# Fitting an antibody to the helices and strands of a NIPSNAP domain

A glutamate projects from a helix of the target, a NIPSNAP domain-containing protein from Alphaproteobacteria, into the VH loops of an antibody Fv. Nearby strands present arginines to VL. All structures and binding outcomes here are computational estimates, and none has been measured.

Target sequence: MTLSAISRYRGGAIDEVAPLARTLKGIYLKYGVGYRLSRFQTGPNEGEWLVIVTYADATAYEKAQALLAQDLECQQVFIEIAKFAKRISREMVVDLDL

Starting design: VH: EVQLVESGGGLIQPGGSLRLSCAASGLTLSDHAISWVRQAPGKGLEWVSVIVDKKNIKYADSVKGRFTISRDNSKNTLYLQMNSLRAEDTAVYYCARLDDLSNSWGQGTLVTVSS VL: DIQMTQSPSSLSASVGDRVTITCQASQDIDMFLNWYQQKPGKAPKLLIYDANKLQTGVPSRFSGSGSGTDFTFTISSLQPEDIATYYCQQSFMTPTTFGQGTRLEIK

Predicted complex (target, then binder):
């Protein structure tokens, strides 16, 4: 069953966020992981960033998390993000096979 | 049911070698990131090593160059080869799956390094 | 390497007390902080992951909070079976270091 990590971030202008997001997308692709970045346009979270990271299944999630913890470029990107943005939440969801 | 069972601990002199085993049942080790974590008597937990696959292995600096993690997929067994053992390597050694969605630990095996 | 510093090293409390343990990381680790319980002679048990999420089957009296560098673990009403040593662990980067532990005893 497909898993996704859904994160909300507060802070960062597009010209700060976009280069780091492109770098993360490339790193996640190296490990077979989907990455999508969106911005809330309306509602109580308007202006926040929505990050969706998609894994083929729970085994793929476990392996990817272990590989990412060893990836120095990935670690550096998160350090840079922390300078201007804060992760508000991270939730795991599973796709229902309807 | 997932089970991880460590074995191969014992008493060894400084400079000696020992190989620990972790036999798995209820999961296929090659599908998972598996770690060794150790705990000296009366002390805290220390991460030692992880294997994700043949190309993705990491060690703590305290054991790098002396310890080798490996996996035999046909036996569904993880190994820790420990060489040039020192008194400070004395600990209970756990094999563990440190995944936040599925966390599991063996019972541990005691390694004592002393004269 | 990321150093994890727990406080206090030990504490005594009465059944029903609110217990608080803190953990400080030497650098920003986002929300990638776990809490483990270890009883004598047993392997550690994961209670809380991602700073504030309860593992399946963990009683609701256990909770976690924090992000960045400062994290808190709370037992809202201490029970006799909660006698253990508690460890924080960062899962942000390898080596995935543990705090030194907090021994909890019942008065």
């Amino acid at each position: 069953m497909t898993l996704s990590a859904i994160s909300r971030y507060r802070g960062g202008a597009i010209d700060e966020v976009a280069p780091l997001a492109r770098t993360l997308k490339g790193i996640y692709l190296k490990y077979g992981v989907g990455y999508r970045l969106s911005r809330f346009q309306t509602g109580p979270n308007e202006g926040e960033w929505l990050v969706i990271v998609t894994y083929a299944d729970a085994t793929a999630y476990e392996k990817a998390q272990a590989l990412l913890a060893q990836d120095l470029e990935c670690q550096q990107v998160f350090i840079e993000i922390a300078k201007f943005a804060k992760r508000i939440s991270r939730e795991m969801v599973v796709d229902l096979d309807l | 049911e997932v089970q991880l069972v460590e074995s191969g601990g014992g008493l060894i002199q400084p400079g000696g070698s020992l190989r620990l085993s972790c036999a798995a049942s209820g999961l296929t080790l090659s599908d998972h990131a598996i770690s060794w974590v150790r705990q000296a008597p009366g002390k805290g937990l220390e991460w030692v090593s992880v294997i994700v696959d043949k190309k993705n292995i990491k060690y703590a600096d305290s054991v790098k160059g002396r310890f080798t993690i490996s996996r035999d997929n046909s036996k569904n067994t993880l190994y820790l080869q420990m060489n040039s053992l020192r008194a400070e390597d004395t600990a209970v050694y756990y094999c563990a799956r440190l995944d936040d969605l599925s966390n599991s630990w063996g019972q541990g095996t005691l390694v004592t390094v002393s004269s | 390497d990321i150093q994890m510093t727990q406080s206090p090293s030990s504490l005594s409390a009465s059944v029903g007390d609110r217990v608080t343990i803190t953990c400080q990381a030497s650098q920003d680790i986002d929300m990638f902080l776990n809490w483990y319980q270890q009883k004598p002679g047993k392997a550690p048990k994961l209670l809380i992951y991602d700073a504030n999420k309860l593992q399946t089957g963990v009683p609701s009296r256990f909770s976690g909070s924090g992000s960045g560098t400062d994290f808190t673990f709370t037992i809202s009403s201490l029970q006799p079976e909660d006698i253990a040593t508690y460890y924080c662990q960062q899962s942000f980067m390898t080596p995935t270091t543990f705090g030194q532990g907090t021994r909890l005893e019942i008065k």

Numbering runs sequentially along each chain, without an antibody numbering scheme. Binder residues are marked VH or VL, and unmarked residues belong to the target. The glutamate is Glu62, initially surrounded by VH His32, VH Arg97 and VH Asp99. On the strands, Arg87 pairs with VL Asp30, and Arg90 with VL Asp50. The starting design is the first running best.

## The helix around Tyr61 and Glu62

Trial 1 changes VH valine 52 to glutamate and VH aspartate 100 to tyrosine. The valine rests against Lys63 and Leu67, and the aspartate hydrogen-bonds to Tyr61. Predicted affinity is far lower. No reliable pose emerges, so new contacts cannot be read. A charge beside Leu67 or a bulky ring beside Tyr61 could be responsible.

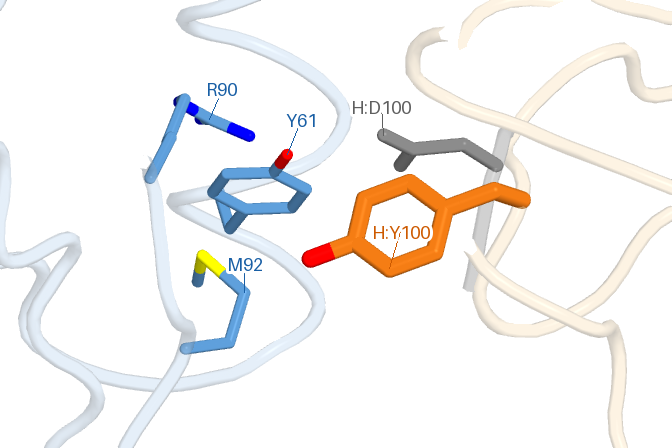
VH aspartate 100 to tyrosine, laid onto the earlier pose near Tyr61, Arg90 and Met92, with the old side chain gray, the new one orange and target residues blue. Here and below, any dashes link polar atoms that lie close in one sampled model; only those that persist from model to model count as bonds in the text.

Trial 2 combines VH arginine 97 to methionine, VL phenylalanine 32 to aspartate and VL phenylalanine 92 to leucine. The arginine forms a salt bridge with Glu62. VL Phe32 grazes Gln65, Arg87 and Arg90, while VL Phe92 lies against Gln75 and Phe78. The variant ranks far worse and cannot be placed with confidence. Losing a charge pair and two rings together may remove too much support.

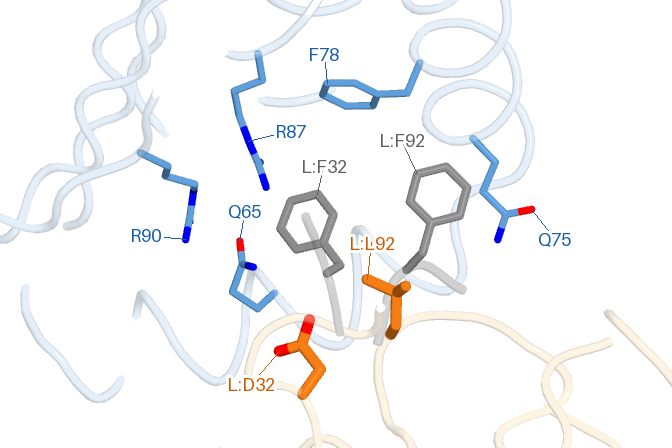
VL phenylalanine 92 to leucine and VL phenylalanine 32 to aspartate, with Gln65, Gln75, Phe78, Arg87 and Arg90.

Trial 3 changes VH aspartate 31 to glutamate, at the fringe of Thr59 and Lys63, and VH arginine 97 to histidine, at the Glu62 salt bridge. It scores about level with the running best and is not kept. The histidine hydrogen-bonds to Glu62, as does the backbone of VH Ala33, while some packing on Lys63 and Ala69 is lost. Hydrogen bonds can apparently stand in for the salt bridge.

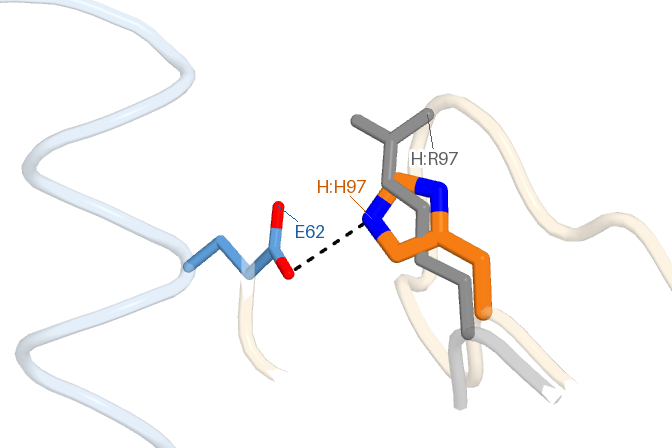
VH arginine 97 to histidine, beside Glu62.

Trial 4 makes three mutations: VH aspartate 99 to serine, VL phenylalanine 32 to isoleucine and VL phenylalanine 92 to isoleucine. The aspartate holds its negative charge close to Glu62. The first ring skims Gln65 and the strand arginines, and the second meets Gln75 and Phe78. This design ranks better and becomes the running best.

The serine hydrogen-bonds to Glu62, VH Asp100 gains a salt bridge with Arg90, and VH Leu101 reaches Ala58. Neither isoleucine makes much contact, and some packing on Glu62 and Ala69 disappears. Relief of charge repulsion is the likeliest explanation, although the serine is never tested alone.

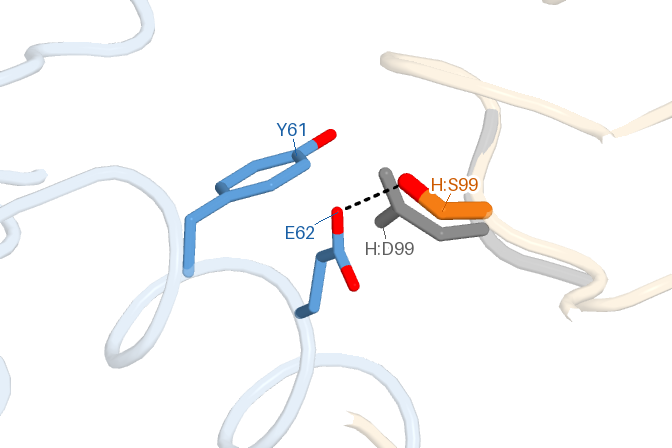
VH aspartate 99 to serine, with Tyr61 and Glu62.

## CDR-H1 and the surface from Thr59 to Leu67

Trial 5 changes VH aspartate 31 to glutamate and VH histidine 32 to aspartate. In the running best, the former leans on Thr59 and the latter hydrogen-bonds to Glu62. The pair scores far below that design. VH Glu31 still touches Thr59, but VH Asp32 replaces a hydrogen bond with a like charge next to Glu62. That repulsion probably outweighs a new salt bridge between VL Lys53 and Glu91.

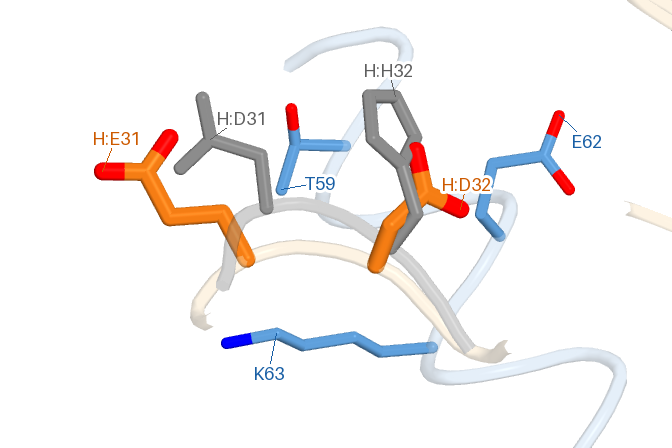
VH histidine 32 to aspartate and VH aspartate 31 to glutamate, with Thr59, Glu62 and Lys63.

Trial 6 pairs VH serine 30 to glycine with VL isoleucine 92 to valine. The serine's backbone hydrogen-bonds to Lys63, and the isoleucine only brushes Ala69. Predicted affinity is lower. Both contacts survive, so they do not explain the result. Glycine may make the loop more flexible and costlier to hold in place.

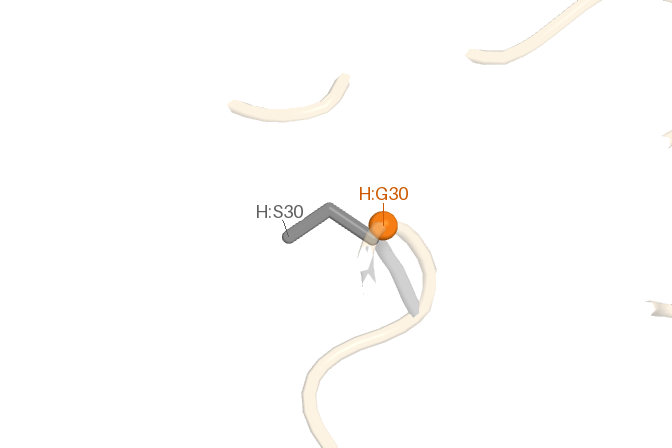
VH serine 30 to glycine, with no target residue near enough to draw.

Trial 7 changes VH aspartate 31 to tyrosine, next to Thr59, and VH valine 52 to tyrosine, against Lys63 and Leu67. The design ranks far worse, with no dependable pose. Both variants that replace VH Val52 end this way, suggesting that the spot suits a compact hydrophobic side chain. Each carries a second mutation, however, so the inference is tentative.

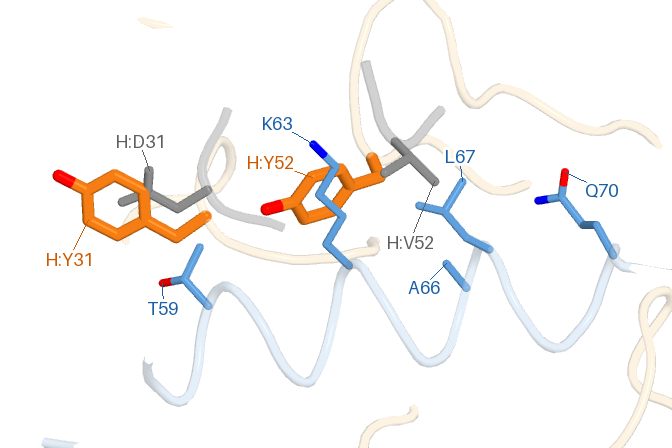
VH valine 52 to tyrosine and VH aspartate 31 to tyrosine, with Thr59, Lys63, Ala66, Leu67 and Gln70.

Trial 8 changes VH alanine 33 to valine and VL isoleucine 32 to phenylalanine, the starting residue. The alanine just reaches Ala66, and the isoleucine has no consistent partner. Predicted affinity is higher, and both mutations enter the running best.

The valine nestles against Glu62, Lys63 and Ala66, and its backbone hydrogen-bonds to Glu62. The restored ring lies against Arg87 and Arg90. VH His32 and VH Arg97 regain their packing on Glu62, although VH Ser99 loses its hydrogen bond. Either mutation may contribute: valine can cover the carbon stems of charged side chains, and aromatic rings pair well with arginine.

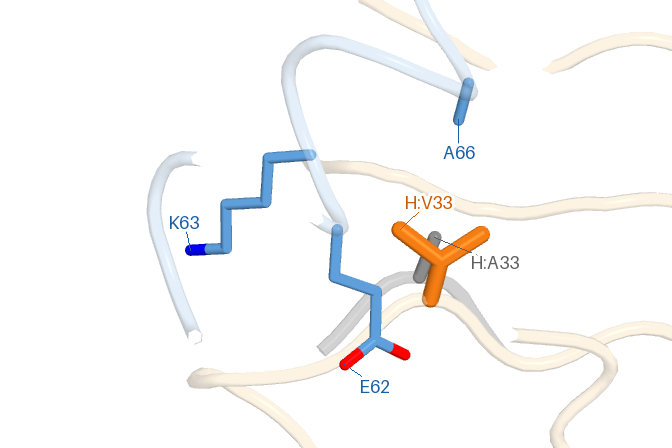
VH alanine 33 to valine, with Glu62, Lys63 and Ala66.

## The strand arginines and the neighboring helices

Trial 9 changes VL aspartate 30 to tryptophan, VL isoleucine 92 to tyrosine and VL methionine 93 to leucine. The aspartate forms a salt bridge with Arg87. The isoleucine now touches Phe78 and bonds through its backbone to Gln75, which the methionine also contacts. The variant scores below the running best.

The tryptophan spreads over Tyr9, Phe78, Ile81, Ala82, Lys86 and Arg87, and the leucine stays on Gln75. But the salt bridge is gone, the tyrosine makes only glancing contacts, and VL Phe32 loses Arg90. A broader footprint apparently fails to repay these specific interactions.

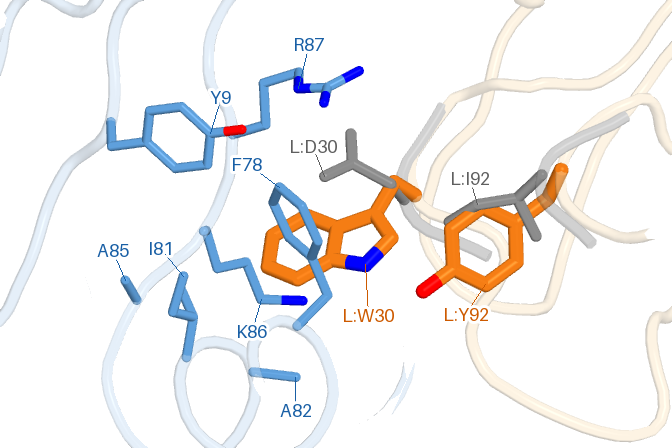
VL aspartate 30 to tryptophan and VL isoleucine 92 to tyrosine, with target residues including Tyr9, Phe78, Ile81 and Arg87.

Trial 10 combines VH serine 30 to glycine, VH aspartate 100 to glutamate and VL threonine 94 to glycine. The serine's backbone bonds to Lys63, and the aspartate engages Tyr61 and Arg90. The threonine touches Gln70 and shares a backbone hydrogen bond with Ala69. This combination ranks worse.

The glutamate keeps Tyr61 but loses the Arg90 salt bridge. The Ala69 bond persists, while the backbone bonds to Lys63 and Gln75 disappear, along with some packing. The longer acid may fit less well, and the glycines may loosen their loops.

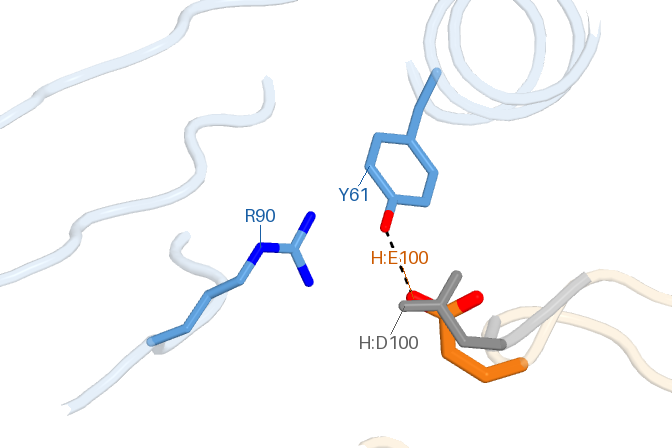
VH aspartate 100 to glutamate, with Tyr61 and Arg90.

Trial 11 changes VH valine 33 to alanine and VL phenylalanine 32 to aspartate. The valine sits among Glu62, Lys63 and Ala66, and the ring against both strand arginines. Predicted affinity is lower. The alanine merely grazes Ala66 and the new aspartate finds no stable partner, though VL Asp30 gains a hydrogen bond to Tyr9. Lost packing at either site could explain the decline. Note that placing an acid near arginines does not guarantee a salt bridge.

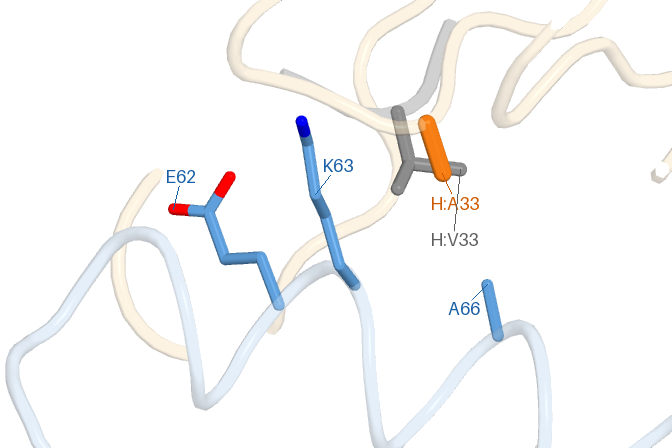
VH valine 33 to alanine, with Glu62, Lys63 and Ala66.

## The Ala58 and Tyr61 patch and the rim of the site

Trial 12 changes VH aspartate 31 to asparagine and VH leucine 101 to histidine. The aspartate lightly touches Thr59 and Lys63, while the leucine covers Ala58 and Tyr61. The result scores far below the running best. The asparagine remains peripheral and the histidine makes no lasting contact, which points to lost hydrophobic packing.

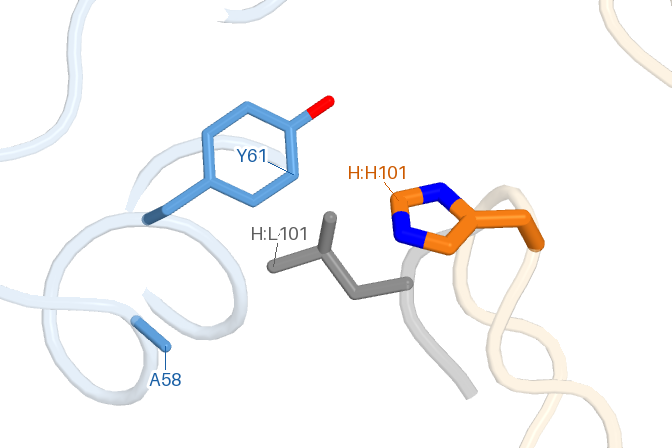
VH leucine 101 to histidine, with Ala58 and Tyr61.

Trial 13 brings together VH valine 50 to alanine, VH leucine 101 to valine and VL isoleucine 92 to leucine. The old residues respectively brush Gln70, cover Ala58 and Tyr61, and engage Gln75 and Phe78. The design ranks worse. VH Ala50 has no steady partner, VH Val101 reaches only Tyr61, and VL Leu92 keeps Phe78 without the Gln75 bond. These small losses may add up, despite a new hydrogen bond from VL Asp30 to Tyr9.

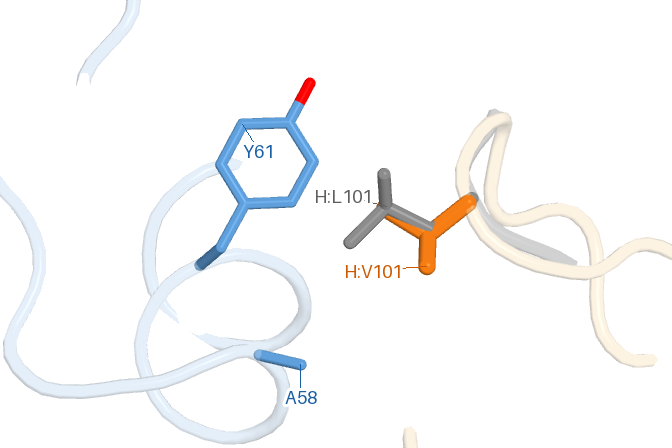
VH leucine 101 to valine, with Ala58 and Tyr61.

Trial 14 changes VH aspartate 31 to glycine, at the edge of Thr59 and Lys63, and VH leucine 101 to asparagine, over Ala58 and Tyr61. Predicted affinity is lower. The glycine only skims the helix, the asparagine fails to hold the patch, and VL Asp28 loses Ala82. Every replacement of VH Leu101 gives up Ala58, suggesting that both reach and hydrophobicity matter, though none is tested alone.

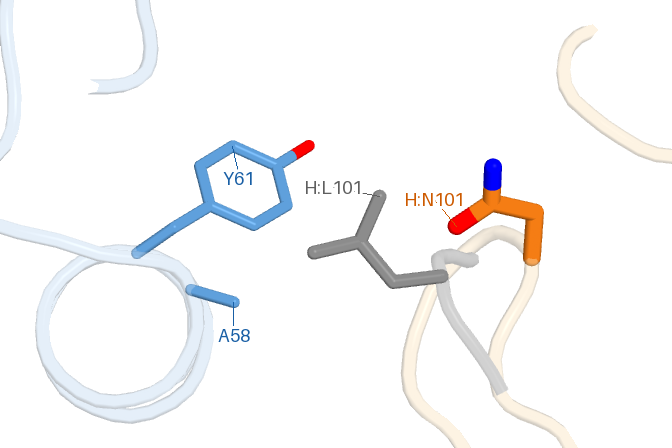
VH leucine 101 to asparagine, with Ala58 and Tyr61.

Trial 15 changes VH histidine 32 to tyrosine and VL methionine 31 to leucine. The histidine lies against Glu62 and hydrogen-bonds to it, and the methionine rests on Arg87 and Ser89. Predicted affinity is essentially unchanged, and the running best stays. Both new residues preserve the packing, although the hydrogen bond is lost. That bond seems dispensable when a neutral ring fills the space.

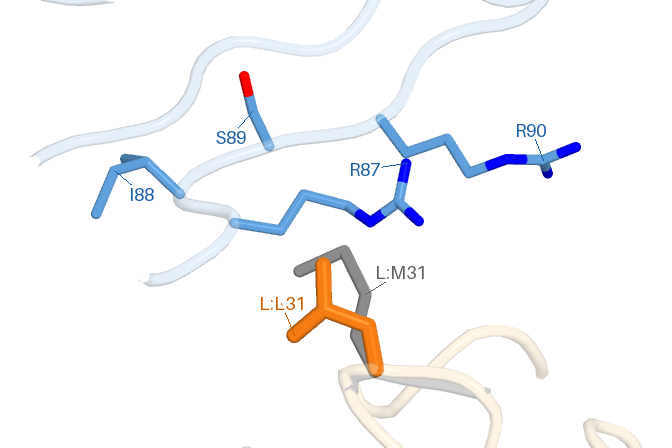
VL methionine 31 to leucine, with Arg87, Ile88, Ser89 and Arg90.

## The whole interface

The best design overall comes from trial 8. It ranks far better than the start and has a confidently predicted interface. Its net mutations are VH alanine 33 to valine, VH aspartate 99 to serine and VL phenylalanine 92 to isoleucine.

Final design: VH: EVQLVESGGGLIQPGGSLRLSCAASGLTLSDHVISWVRQAPGKGLEWVSVIVDKKNIKYADSVKGRFTISRDNSKNTLYLQMNSLRAEDTAVYYCARLSDLSNSWGQGTLVTVSS VL: DIQMTQSPSSLSASVGDRVTITCQASQDIDMFLNWYQQKPGKAPKLLIYDANKLQTGVPSRFSGSGSGTDFTFTISSLQPEDIATYYCQQSIMTPTTFGQGTRLEIK

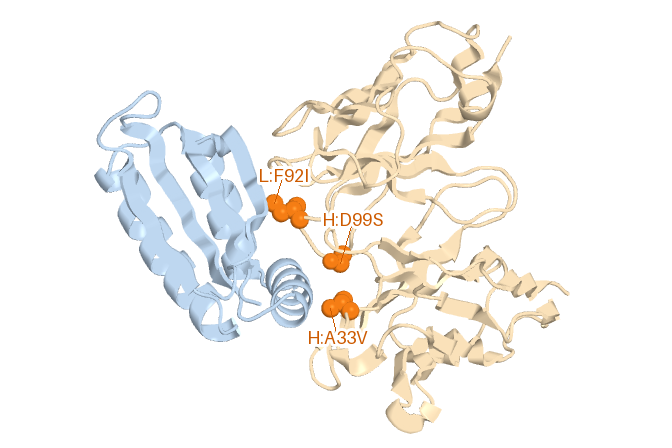
The final complex, with the target pale blue, the binder pale orange and side chains that differ from the start as orange spheres.

Around Glu62, the predictions favor neutral or positive partners: histidine or tyrosine at VH 32, arginine or histidine at VH 97, and serine at VH 99. Along the same helix they favor fitted hydrophobic side chains, with valines at VH 33 and VH 52 and leucine at VH 101. The strand arginines are best matched by aspartates at VL 30 and VH 100, alongside the unvaried VL Asp50, and by phenylalanine at VL 32. Isoleucine at VL 92 suits Gln75 and Phe78.

The predictions disfavor acids close to Glu62, charge or bulk at VH 52, shorter or polar residues at VH 101, glycine at VH 30, and trading a salt bridge for a large ring. Because the mutations come in groups, each preference remains an inference about this modelled interface.